# Fitting a nanobody to a 2OG-Fe(II) oxygenase

A leucine on one of the target's loops sits among side chains from all three CDRs, the binding loops of the starting nanobody. Beside it runs a helix bearing acidic, aromatic and basic residues. The target is a 2OG-Fe(II) oxygenase from Bdellovibrionales, possibly a single domain of it.

Target sequence: MQTFEQLWAYFREEAILSLVEQGYFSQKSFLPADLLDFLAGRSQLLAEKNLFKEAAIGKGTLKTKDESIRSDEIRWIDEKDLSFDAVQSFLSPLVKLVRQELFLPVKRFESHFAHYPVGSFYKRHRDRHKNSPSRLLTCVVYLSDMDEADGGELVLYPDNGASVKIQPKAGKLVLFKSELEHEVLLARKDRWSLCSWLRDDIDNVISI

Starting nanobody: EVQLVESGGGLVQAGGSLRLSCVASGITISNDTMAWYRQPPGNERDWVATILKELGIYADSVKGRFTVSRDNAKNTLYLQMNSLEPEDTATYYCWDDENEIWGQGTLVTVSS

However plausible they look, all structures and binding effects here are computed, not measured. Residues are numbered sequentially along each chain, without an antibody numbering scheme. Each design is made from, and compared with, the best one so far, called the template.

## CDR2 and the acidic end of the helix

Design 1. The binder's Gly56 only grazes the target's Asp34. What does Gly56Thr do?

Prediction: Stability is essentially unchanged, and the template keeps glycine. Threonine grazes Asp34 too, so the added side chain seems to find room but little to hold.

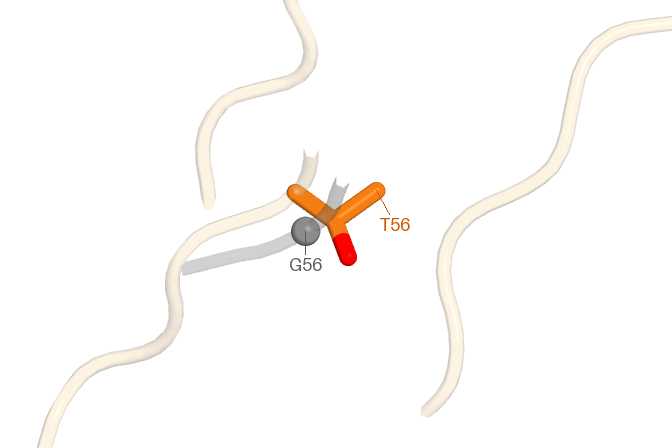
Gly56Thr, with the old side chain gray and the new one orange; target residues, blue in close-ups, are too distant to be drawn here. Throughout, dashed lines are the polar contacts of just the one model drawn; the text counts only contacts that most of the models share.

Design 2. The binder's Leu55 rests against the target's Asp34, Asp37 and Phe38. How does Leu55Arg fare?

Prediction: The replacement is predicted to stabilize the complex and enters the template. Arg55 touches only Asp37, but a positive side chain probably suits this acidic patch better than a hydrocarbon does.

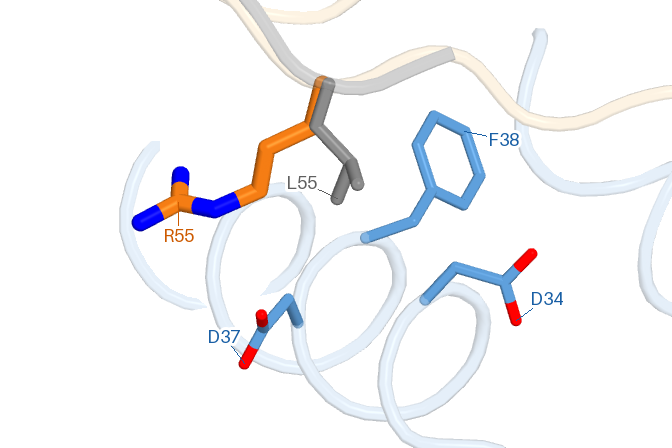
Leu55Arg beside the target's Asp34, Asp37 and Phe38.

## CDR1 and the target's Arg42 and Leu82

Design 3. The binder's Thr33 hydrogen-bonds to the target's Arg42 and lies against both it and Leu82. What follows from Thr33Ile?

Prediction: Isoleucine is predicted to destabilize the complex greatly, so threonine stays. Ile33 touches Arg42 and Leu82 and also reaches the target's Leu45, but it has no hydroxyl. The extra nonpolar contact apparently cannot repay the lost hydrogen bond.

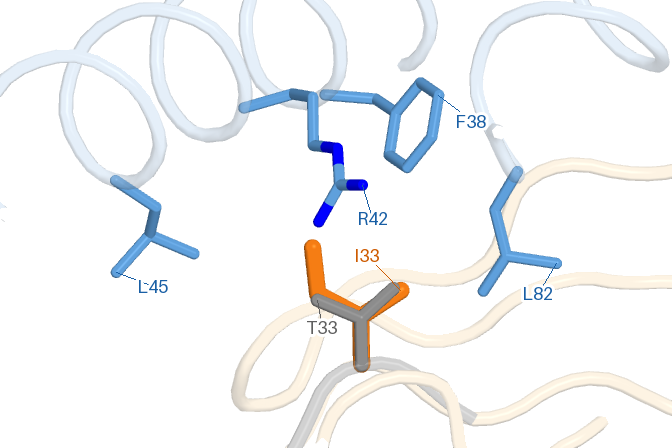
Thr33Ile among the target's Phe38, Arg42, Leu45 and Leu82.

Design 4. The binder's Ala35 touches the target's Leu82. What is the effect of Ala35Arg?

Prediction: A large destabilization is expected, and alanine is kept. The nanobody can no longer be placed reliably, so its contacts are unknown. Arginine is probably too bulky and polar for the space that a methyl group fills.

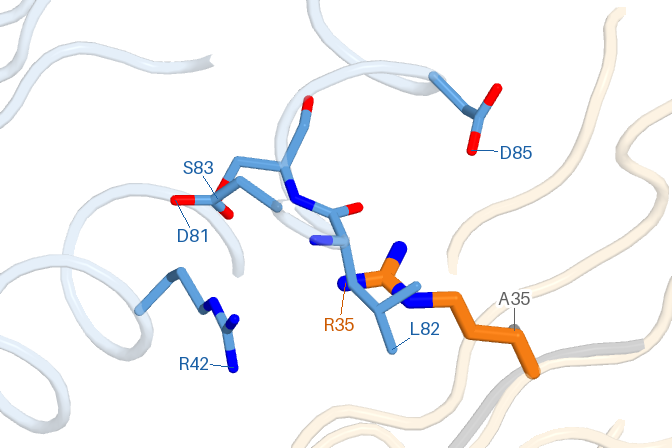
Ala35Arg laid onto the template's pose, near the target's Arg42, Leu82 and Asp85.

## The margins of CDR2

Design 5. The binder's Tyr58 makes glancing contact with the target's Phe4. What happens with Tyr58Leu?

Prediction: This change is predicted to stabilize the complex, and the design becomes the template. Leu58 has no lasting contact with the target, while the binder's framework Trp47 gains one with the target's Ser89. The benefit may be indirect; the contacts do not establish its cause.

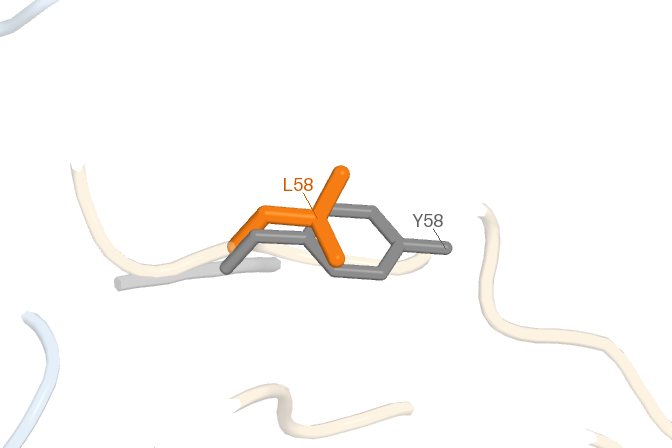
Tyr58Leu, with no target residue near enough to draw.

Design 6. The binder's Glu54 has no regular partner on the target. How does the charge reversal Glu54Lys turn out?

Prediction: The modelled complex is about as stable as before, and the template stands. Lys54 finds no partner either, which probably explains why the charge matters little.

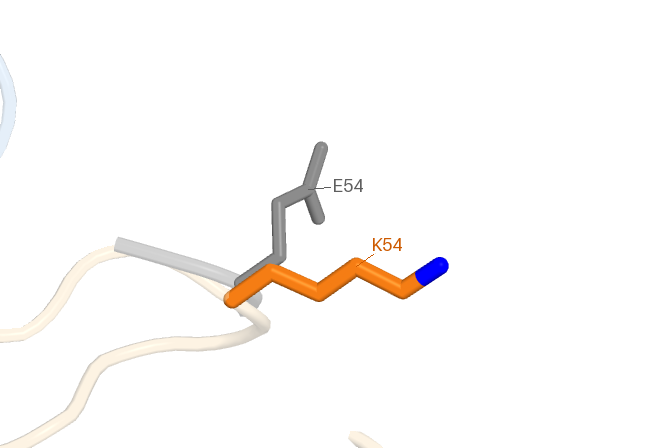
Glu54Lys, with no target residue in drawing range.

## Along the helix to Arg42 and Lys49

Design 7. The binder's Leu52 lies on the target's Phe38, Gly41 and Arg42, while Glu98 in CDR3 forms a salt bridge with the target's Lys49. What does Leu52Ile/Glu98Gln do?

Prediction: The pair is predicted to destabilize the complex severely and is dropped. Ile52 keeps the same neighbours, but neutral Gln98 only brushes Lys49. The binder's Ile57 loses the target's Asp34 and Ala86, and its Asp60 is no longer near the target's like-charged Glu5. The lost bridge, a shift caused by isoleucine's branching, or both could be responsible.

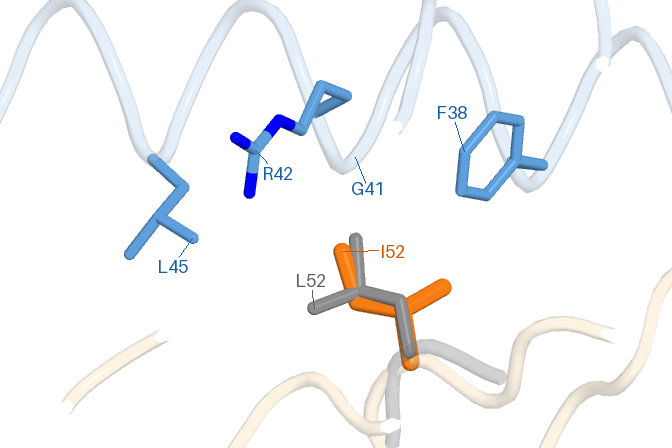
Leu52Ile against the target's Phe38, Gly41, Arg42 and Leu45.

Design 8. With the binder's Glu98 paired to the target's Lys49, what comes of Glu98Pro?

Prediction: Proline is predicted to destabilize the complex, so glutamate remains. Pro98 makes no sustained target contact. Losing the salt bridge is the likely cost, although proline may also constrain the loop.

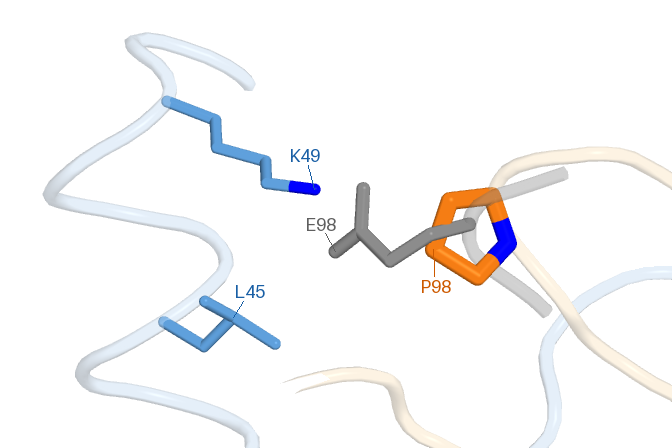
Glu98Pro near the target's Leu45 and Lys49.

Design 9. Also in CDR3, Asp97 forms a salt bridge with the target's Arg42 and touches its Leu82. How does Asp97Leu compare?

Prediction: Computed stability falls sharply, and the template is retained. No dependable binding arrangement emerges. Leucine resembles aspartate in shape but cannot pair with arginine, which suggests that the charge is what matters.

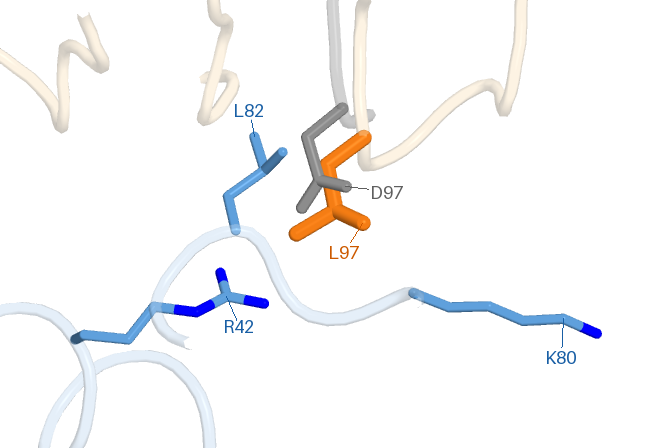
Asp97Leu with the target's Arg42, Lys80 and Leu82.

## Around the target's Asp37 and Leu82

Design 10. In the current template, the binder's Arg55 both touches the target's Asp37 and forms a salt bridge with it. What does Arg55Trp bring?

Prediction: The replacement is predicted to destabilize the complex and is not adopted. Trp55 spreads over the target's Asp37, Phe38 and Gly41, but this broader contact seems worth less than the charge pair.

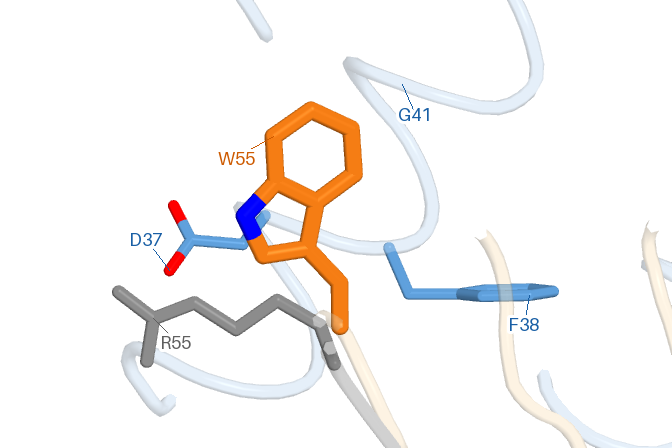
Arg55Trp beside the target's Asp37, Phe38 and Gly41.

Design 11. The methyl group of the binder's Ala35 meets the target's Leu82. What results from Ala35Gly?

Prediction: A less stable complex is expected, so alanine stays. Gly35 loses touch with the target, although the binder's Tyr37 now reaches Leu82. Together with the arginine result, this suggests a small space that is best filled snugly.

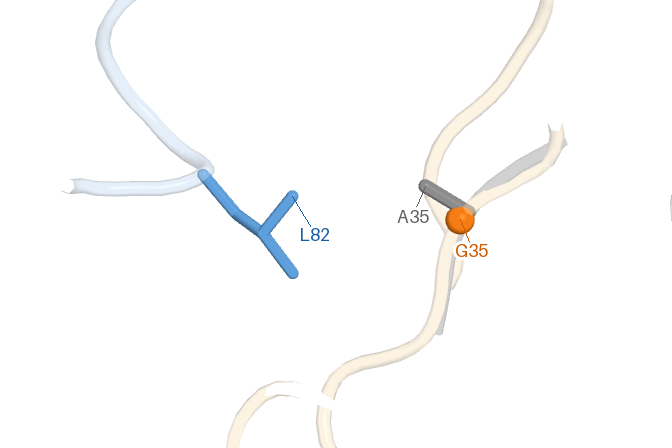
Ala35Gly next to the target's Leu82.

Design 12. The binder's Asp97 pairs with the target's Arg42, alongside Leu82. What about Asp97Arg?

Prediction: Arginine is predicted to destabilize the complex strongly, and aspartate is kept. As with leucine, the nanobody's placement becomes uncertain. Both replacements remove Arg42's acidic partner, and this one probably adds repulsion.

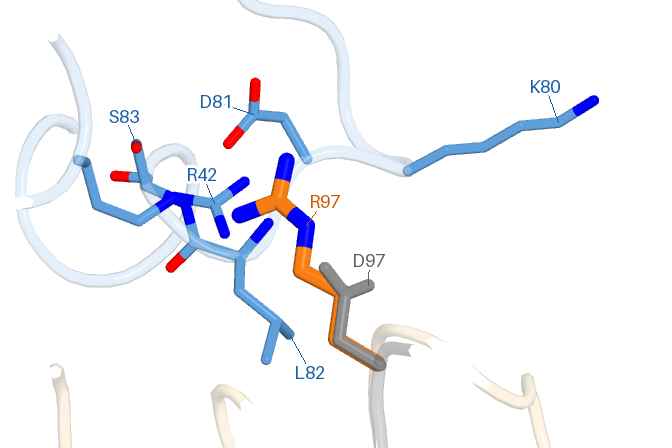
Asp97Arg laid onto the template's pose, near the target's Arg42, Lys80 and Leu82.

Design 13. The binder's Thr33 contacts the target's Arg42 and Leu82, with a hydrogen bond to the former. How does the similarly shaped Thr33Val fare?

Prediction: The model shows a large destabilization, leaving the template as it is. Val33 retains only Leu82. Because valine swaps threonine's hydroxyl for a methyl, this result and the isoleucine one both point to the hydrogen bond.

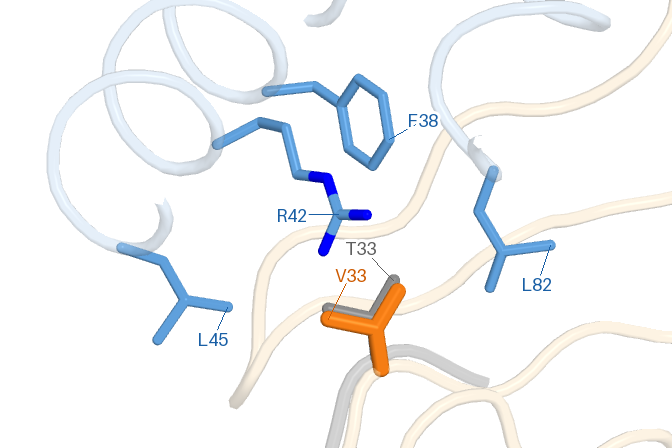
Thr33Val among the target's Phe38, Arg42, Leu45 and Leu82.

## From the periphery to the target's Phe38

Design 14. Neither Thr28 in CDR1 nor Glu54 in CDR2 consistently touches the target. What does Thr28Asp/Glu54Lys change?

Prediction: The computed effect is neutral, and neither replacement is carried forward. Asp28 and Lys54 also stay clear of the target, presumably too far away for their charges to count.

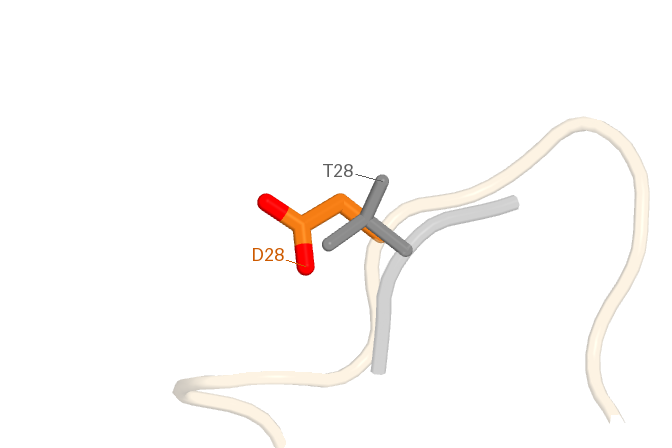
Thr28Asp, with no target residue close enough to show.

Design 15. The binder's Arg55 is salt-bridged to the target's Asp37. What is the effect of Arg55Tyr?

Prediction: Tyrosine is predicted to destabilize the complex, so the template is unchanged. Tyr55 lies against the target's Asp37 and Phe38, while the binder's Ile57 loses the target's Ala86. As with tryptophan, the ring apparently does not make up for the salt bridge in this setting.

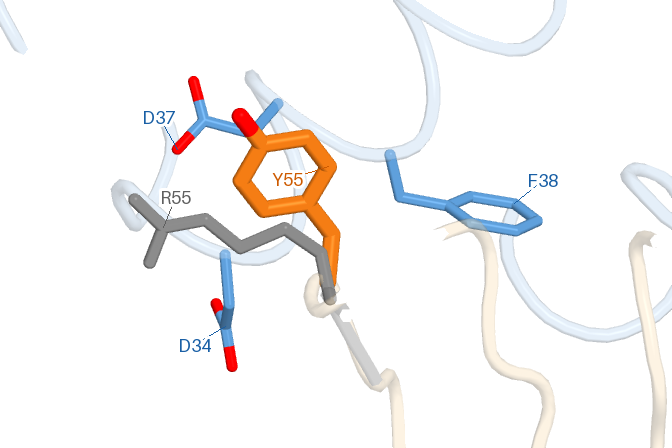
Arg55Tyr beside the target's Asp34, Asp37 and Phe38.

Design 16. The binder's Leu52 covers the target's Phe38, Gly41 and Arg42, and its Ile57 meets the target's Asp34, Leu35, Phe38 and Ala86. How does Leu52Val/Ile57Leu turn out?

Prediction: Together they are predicted to destabilize the complex greatly, and both are discarded. The bound arrangement is too uncertain to read, and neither replacement can be blamed alone. All these side chains are nonpolar, so the fit around Phe38 probably depends on shape.

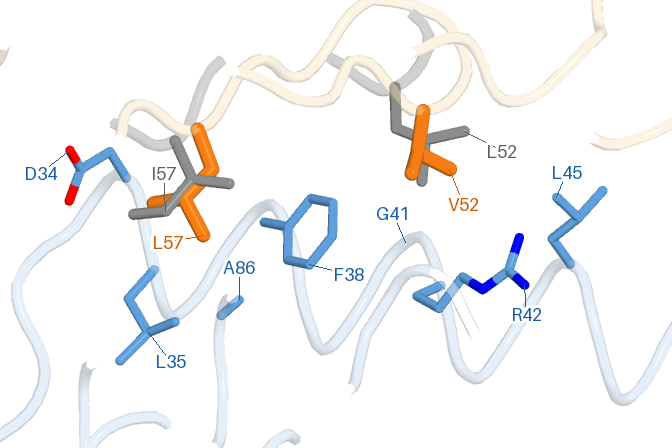
Leu52Val/Ile57Leu with target residues including Leu35, Phe38, Arg42 and Ala86.

Design 17. The binder's Arg55 pairs with the target's Asp37, while its Ile57 sits among the target's Asp34, Leu35, Phe38 and Ala86. What does Arg55Tyr/Ile57Val do?

Prediction: The combination is predicted to stabilize the complex and becomes the template. Tyr55 touches Asp37 and Phe38. Val57 keeps Leu35, Phe38 and Ala86, and trades Asp34 for the target's Phe4. Elsewhere, the binder's Thr33 gains Phe38, and its Tyr37 no longer lies against the target's Asp85, though their hydrogen bond persists.

Since Arg55Tyr alone is unfavorable, Ile57Val makes the difference, at least alongside tyrosine. The smaller valine may let CDR2 settle more comfortably on the nonpolar surface.

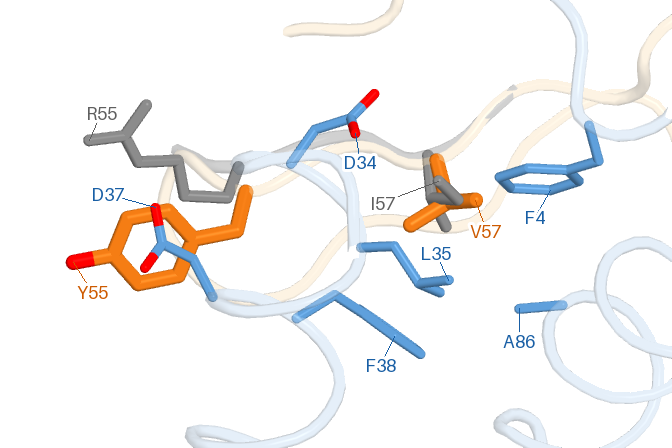
Arg55Tyr/Ile57Val with the target's Phe4, Asp34, Leu35, Asp37, Phe38 and Ala86.

## The whole interface

The best design overall is Design 17, which differs from the start by Leu55Tyr/Ile57Val/Tyr58Leu. It is predicted to form a far more stable complex than the starting nanobody, and its interface is modelled with confidence.

Final nanobody: EVQLVESGGGLVQAGGSLRLSCVASGITISNDTMAWYRQPPGNERDWVATILKEYGVLADSVKGRFTVSRDNAKNTLYLQMNSLEPEDTATYYCWDDENEIWGQGTLVTVSS

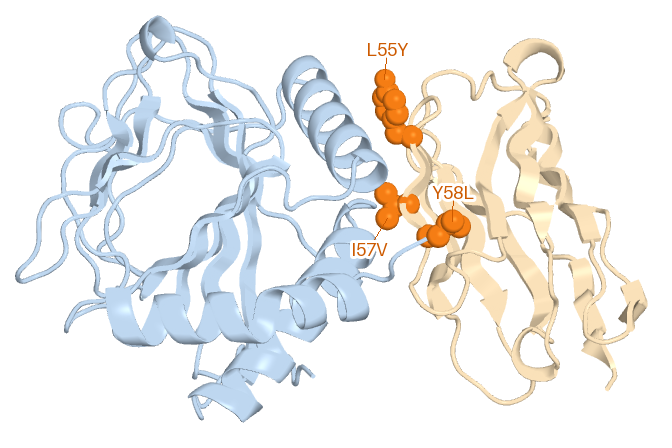
The final complex, with the target pale blue, the binder pale orange and the side chains that differ from the start as orange spheres.

The predictions favor a binder that gives the target's Arg42 polar partners, namely the hydroxyl of Thr33 and the carboxylate of Asp97, and that meets the target's Lys49 with Glu98. Against the target's Leu82 they favor the small Ala35, accompanied by the binder's Thr50 and Trp95. The framework's Tyr37 and Trp47 by the target's Asp85, and its Asp60 and Lys63 by the target's N-terminus, also line the interface, but like Thr50 and Trp95 they are untested.

Around the target's Phe38, the favored binder combination is Leu52, Tyr55 and Val57, with Leu58 just outside the contact surface. Position 55 depends on its neighbour: with Ile57, arginine does better than leucine or either aromatic residue tried.

The predictions argue against nonpolar replacements at binder position 33, removing the acid at 97 or 98, and either arginine or glycine at 35. Replacing Leu52 also calls for caution, although that evidence comes only from paired replacements. The changes tried at 28, 54 and 56 offer no predicted gain.